# Mutations in a minibinder and their predicted effects on binding

The target was the ABC-type transport auxiliary lipoprotein component domain-containing protein.

Target sequence: MMKVWTLALVLVLSACSSSNTQKTYYQLPVIADTNITQTAVTQGHPLWVEHVSVADYLVNTGLVYQTNDVQYVIASNNLWASPLDQQLQQALVANLGHKLPGWVVTTQPQGSEQAVLNVSVTGFHGRYDGNVVVRGEWMLTYQGKVLKRPFNVVLPQTEDGYDALVRTLAQGWQQVSQSIAQQAGALN

Starting binder sequence: SEEADELREAIALAKRVKKMLIQSFDQGARSKKGLSDDEIEQHPSQIVRVNRLIAALQAELAAQ

Structure prediction before any mutation:
Amino acid sequence: MMKVWTLALVLVLSACSSSNTQKTYYQLPVIADTNITQTAVTQGHPLWVEHVSVADYLVNTGLVYQTNDVQYVIASNNLWASPLDQQLQQALVANLGHKLPGWVVTTQPQGSEQAVLNVSVTGFHGRYDGNVVVRGEWMLTYQGKVLKRPFNVVLPQTEDGYDALVRTLAQGWQQVSQSIAQQAGALN
Amino acid sequence: SEEADELREAIALAKRVKKMLIQSFDQGARSKKGLSDDEIEQHPSQIVRVNRLIAALQAELAAQ
């Protein structure tokens, strides 16, 4: 019987012995590249992204890992470069602008007949099993009607490191943005 | 086949190692001392590598 699998498992464990004690600051990547450099949109469906809130444990500056069903740890050396709620709002506006080309997506009220979006994020973290969790709910109000949907996106982290964690979190946030865009588009 | 059985055994072993890593991470987080900076940073890398090994073995088994 070959011991090759045992050696492979040992190599997996030993390869992770080094660590970086310098502080690293992360920002969520946003979609920058739609060549919509000139928005000629003077008329379109206004969508006001009013508020993106995060649960209290996500307000801290460190990246978060879930360690069991009820506990989290916060990284000491891998930090958000700016408040997470602000980053999520900025990324959401950018993502929705790309996904809803017939809409004017802003962070400021536009006056009459605007759709209003609010998002509450209760999970935005790595997890002990190698997955990444983006969880919460959003509420869209338009013409007196309210649509409220939970989201619970779970994605595998497939590359090493905290930069890969951040990119995987951003992918999860893009999936949430897609779900919102599909529902907002259906209101027409 | 004998190759498929060896692959299944390797997958089972890798999954047991994954469970041990998860348990160690949880126990460290719950201890009075808590997880050190190194332990917090090392765990995701270990899990990703074990997950890659499991996925590679499962792909090879499916090709049998």
């Amino acid at each position: 019987m070959m011991k090759v699998w045992t050696l492979a498992l040992v190599l997996v464990l030993s390869a992770c012995s080094s660590s970086n004690t310098q502080k690293t600051y992360y920002q969520l990547p946003v979609i920058a590249d739609t060549n919509i450099t000139q928005t000629a949109v003077t008329q379109g469906h206004p969508l006001w992204v009013e508020h993106v809130s995060v649960a209290d444990y996500l307000v801290n500056t460190g990246l978060v890992y879930q360690t069991n069903d009820v506990q989290y740890v916060i990284a000491s050396n891998n930090l958000w470069a700016s408040p997470l709620d602000q980053q999520l709002q900025q990324a959401l506006v950018a993502n929705l602008g790309h996904k809803l080309p017939g809409w004017v997506v802003t962070t400021q009220p536009q006056g009459s007949e605007q759709a209003v979006l609010n998002v509450s994020v209760t999970g935005f973290h790595g997890r002990y099993d190698g997955n990444v969790v983006v969880r919460g709910e959003w509420m869209l109000t338009y013409q007196g009607k309210v649509l409220k949907r939970p989201f619970n996106v779970v994605l595998p982290q497939t590359e090493d490191g905290y930069d890969a964690l951040v990119r995987t979190l951003a992918q999860g946030w893009q999936q949430v943005s897609q779900s919102i865009a599909q529902q907002a588009g259906a209101l027409n | 086949s004998e190759e498929a059985d060896e692959l299944r055994e390797a997958i089972a072993l890798a999954k047991r190692v994954k469970k041990m890593l998860i348990q160690s991470f949880d126990q460290g987080a719950r201890s009075k001392k808590g997880l050190s900076d190194d332990e917090i940073e090392q765990h995701p890398s270990q899990i990703v590598r074990v997950n890659r090994l499991i996925a590679a073995l499962q792909a090879e088994l499916a090709a049998q």

All structures were computer models, and effects on binding were predicted from them rather than measured.

## 1. Candidate V48K

Mutant V48K showed greatly diminished predicted binding. In binder helix 2, valine had packed against target Q157, E159 and D160. Lysine touched target T158 and formed a salt bridge with D160, but binder I47 and N51 lost contact with target D129, and binder R52 lost its salt bridge to target E159. The long, charged side chain may have unsettled its neighbors.

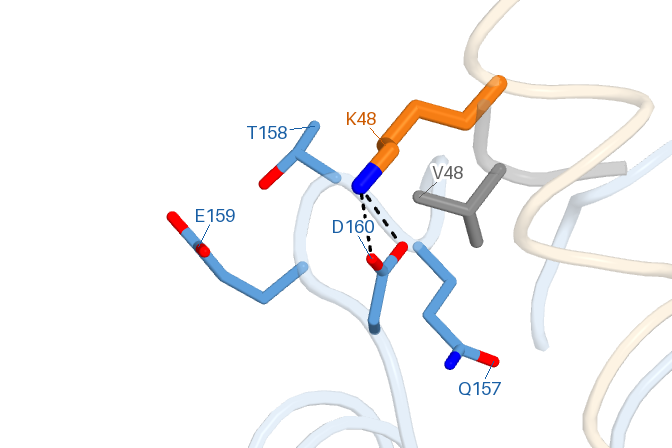
V48K beside target Q157, T158, E159 and D160, with the old side chain gray, the new one orange and target residues blue. In every panel, a dashed line is a polar contact in that particular model; the text follows the consensus of the predictions, so the two can differ.

## 2. Candidate I22R

The helix 1 mutation I22R sharply weakened predicted binding. Isoleucine had rested against target Y128 and D129, whereas the mutant could not be placed reliably on the target. A hydrophobic contact with the tyrosine ring may have mattered, but no dependable structure showed why arginine fared poorly.

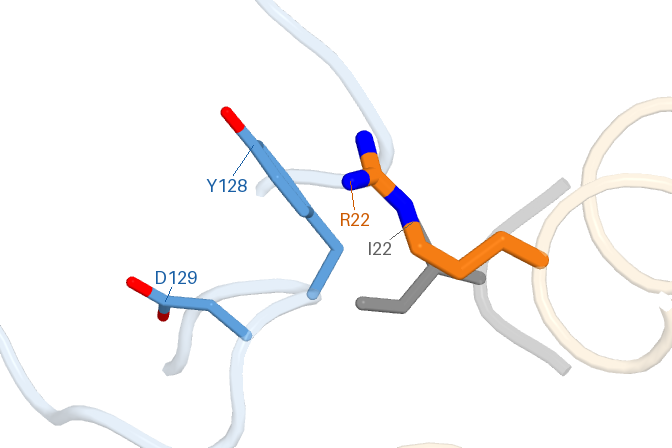
I22R with target Y128 and D129.

## 3. Candidate D26H

Computed against the working design, D26H was negative for binding. The helix 1 aspartate had hydrogen-bonded to target N68. Histidine packed against target N68 and Y128 and bonded to the T67 backbone instead, which apparently did not make up for the original bond.

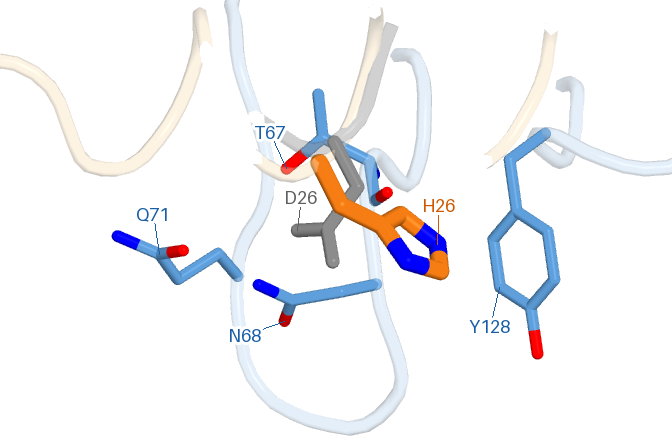
D26H with target T67, N68, Q71 and Y128.

## 4. Candidate S45D

Once the binder took on S45D, its predicted engagement with the target was enhanced. Serine, in helix 2, had packed against target D160. Aspartate kept that contact and added a hydrogen bond to the target G161 backbone, while binder A29 gained one to target Q71. These bonds plausibly outweighed the repulsion from D160 and the contacts lost elsewhere. S45D entered the working design.

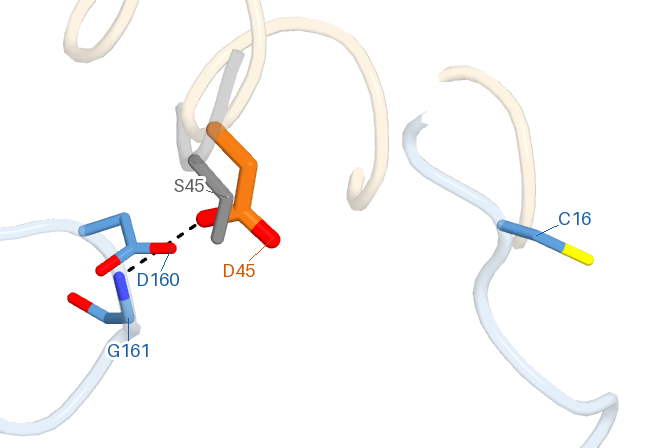
S45D with target C16, D160 and G161.

## 5. Candidate I40F

The binding prediction for I40F was a loss. Isoleucine, in helix 2, had touched target V73. Phenylalanine also reached target Y65, A75 and Y162, and its backbone hydrogen-bonded to Y162. This broader set of contacts did not explain the decline.

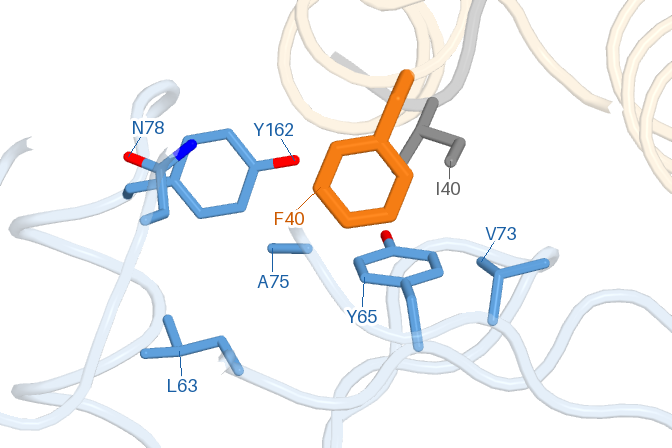
I40F with target Y65, V73, A75 and Y162.

## 6. Candidate L53N

When L53N was modeled, the complex was essentially unaffected. The helix 2 leucine had packed against target A8 and L9, whereas the polar asparagine made no lasting contact. Other binder contacts with target W5, L9 and V12 also disappeared, suggesting that this hydrophobic patch contributed little here. Leucine was retained.

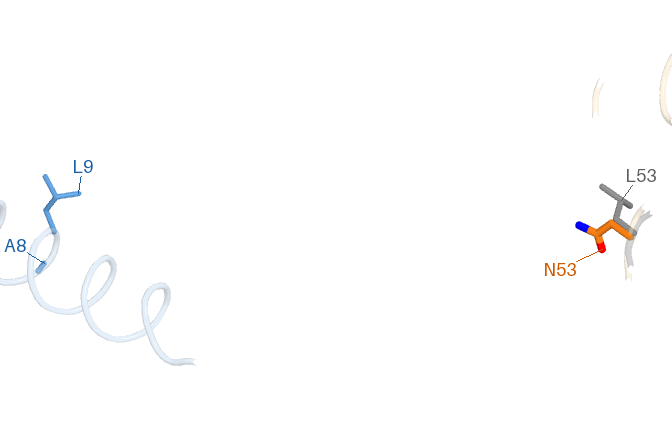
L53N with target A8 and L9.

## 7. Candidate L13E/E41K

The double mutant L13E/E41K showed enhanced predicted binding. In helix 1, leucine had packed against target L9, which glutamate only grazed. In helix 2, E41 had scarcely reached target Y162, whereas lysine lay against both G161 and Y162. A positive charge may have suited this acidic stretch of the target, but neither mutation was tested alone. Both were carried forward.

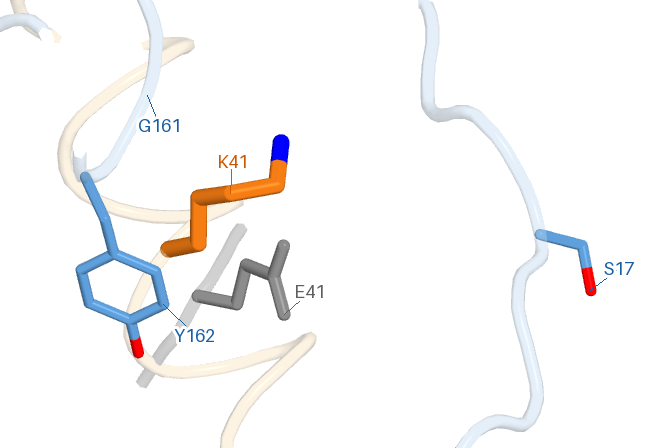
E41K with target S17, G161 and Y162.

## 8. Candidate D26A

The truncation D26A in binder helix 1 weakened predicted binding. Alanine gave up the hydrogen bond to target N68 and only brushed T67, N68 and Q71. Together with D26H, this pointed to the N68 bond as the useful feature of aspartate.

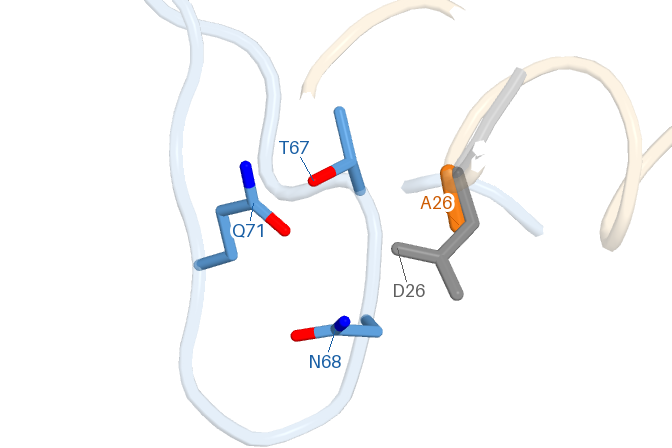
D26A with target T67, N68 and Q71.

## 9. Candidate L21K/F25L

Relative to the working design, L21K/F25L was computed to be strongly negative for binding. Both positions lay in helix 1. Lysine lost the contact that L21 had made with target L13. Binder F25 had spanned target Y65, T67, V73 and Y128, while the smaller leucine reached only T67 and Y128. Reduced hydrophobic packing was a likely cause, though the two effects could not be separated.

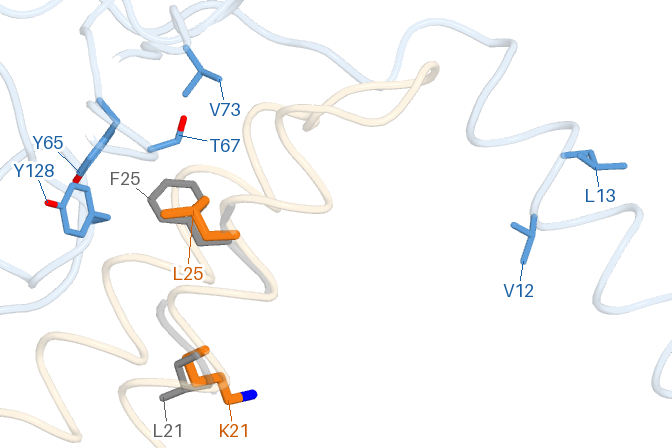
L21K/F25L with target L13, Y65, T67, V73 and Y128.

## 10. Candidate D45E/R49K

With D45E/R49K in helix 2, the binder's expected engagement with the target was impaired. Glutamate stayed near the negative charge of target D160 but lost the bond to the G161 backbone. Arginine had packed against target V12, bonded to the S14 backbone and formed a salt bridge with D160; lysine kept none of these. Both mutations conserved charge, so side-chain geometry probably mattered at one or both positions.

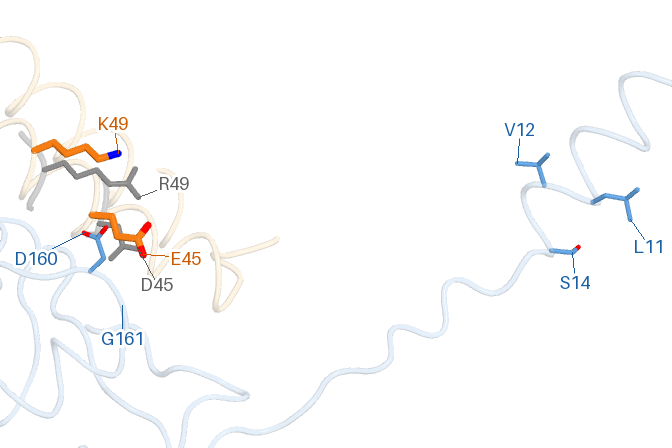
D45E/R49K with target V12, S14, D160 and G161.

## 11. Candidate D45E/L53A

The prediction for D45E/L53A in helix 2 was a large loss of binding. Glutamate again lacked the bond to target G161, and alanine left target A8 and L9. Binder V17, L21 and F25 lost packing too. The earlier tolerance of L53N cast suspicion on D45E, but alanine differs from asparagine, and neither mutation here was isolated.

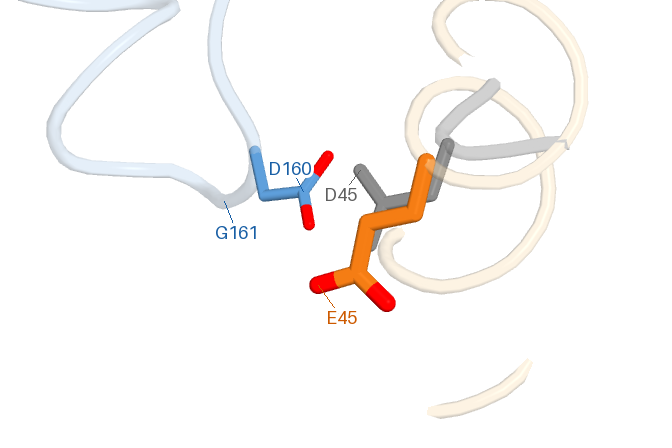
D45E with target D160 and G161.

## 12. Candidate V48L

Modeling V48L left the complex about as stable as before. The helix 2 valine had contacted target Q157, T158 and E159, while leucine contacted G130 and Q157. The site appeared to accept a slightly larger hydrophobic side chain without benefit, and valine stayed.

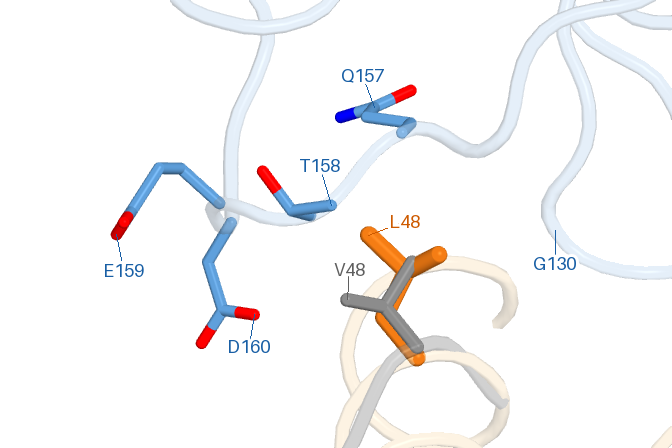
V48L with target G130, Q157, T158, E159 and D160.

## 13. Candidate E6F

In mutant E6F, predicted binding was preserved. Glutamate, early in helix 1, had no consistent target partner. Phenylalanine reached target M1, while binder L21, R49 and R52 lost contacts. The new contact may have been too peripheral to help, or offset by those losses. E6F was not kept.

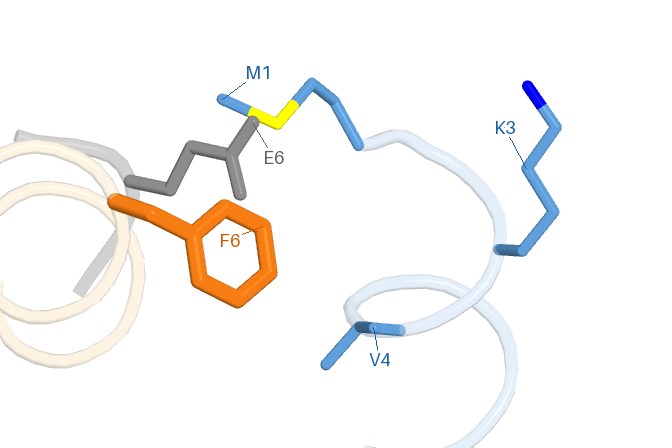
E6F with target M1, K3 and V4.

## 14. Candidate V48E

The acidic mutation V48E in helix 2 severely weakened predicted binding. Valine had lain against target Q157, T158 and E159, but the mutant yielded no trustworthy bound arrangement. Repulsion from target E159 and D160 was possible, although the results for lysine and leucine suggested a broader need for a nonpolar side chain.

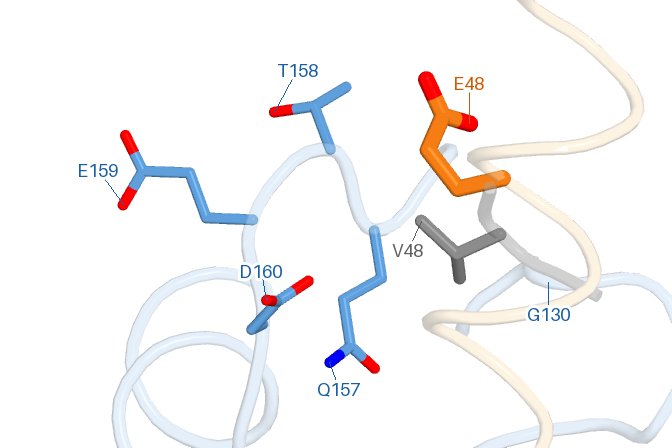
V48E with target G130, Q157, T158, E159 and D160.

## 15. Candidate P44F

Compared with the working design, P44F was computed to be positive for binding. Proline, in helix 2, had touched only target Y65. Phenylalanine kept that contact and extended to target G130 and Q157. Binder I47 gained packing against target Y128, although binder F25 lost target Y65. The aromatic ring probably filled space that proline could not, and removing proline may also have favored the helix. P44F joined the working design.

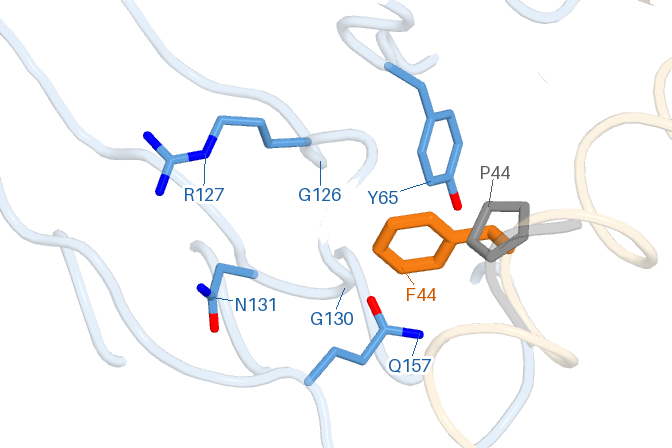
P44F with target Y65, G130 and Q157.

## 16. Candidate I40L

When the binder took on I40L, its predicted engagement with the target was preserved. Like isoleucine, leucine at this helix 2 position packed against target Y65 and V73, but it exchanged Y162 for A75. Given the decline with phenylalanine, the site seemed to prefer a medium-sized aliphatic side chain. Isoleucine was retained.

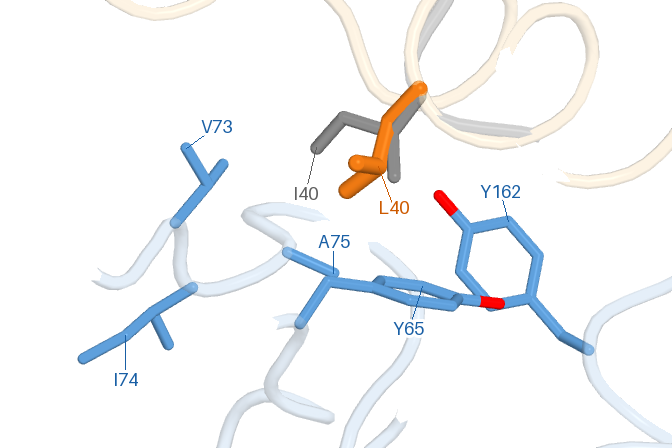
I40L with target Y65, V73, A75 and Y162.

## Final design and target preferences

The best design carried L13E/E41K/P44F/S45D. It was predicted to bind far better than the starting binder, and its interface was modeled with confidence.

Final binder sequence: SEEADELREAIAEAKRVKKMLIQSFDQGARSKKGLSDDEIKQHFDQIVRVNRLIAALQAELAAQ

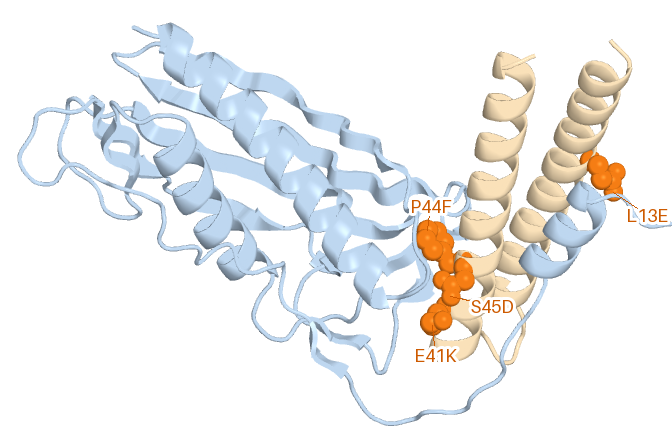
The final complex, with the target pale blue, the binder pale orange and the side chains of L13E/E41K/P44F/S45D as orange spheres.

In binder helix 1, the predictions favored hydrophobic I22 against target Y128 and aspartate at position 26 for its bond to target N68. Hydrophobic binder residues L21 and F25 were supported only as a pair.

In binder helix 2, they favored isoleucine or leucine at 40, phenylalanine at 44, aspartate at 45 to reach the target G161 backbone, and valine or leucine at 48. Binder K41 was favored in combination with E13. Binder R49 bridged to target D160, though its individual contribution was untested.

The predictions disfavored either charge at binder position 48, arginine at 22, phenylalanine at 40, histidine or alanine at 26, and both pairs containing D45E. Fit and specific hydrogen bonds appeared to matter more than added contacts or simple charge matching.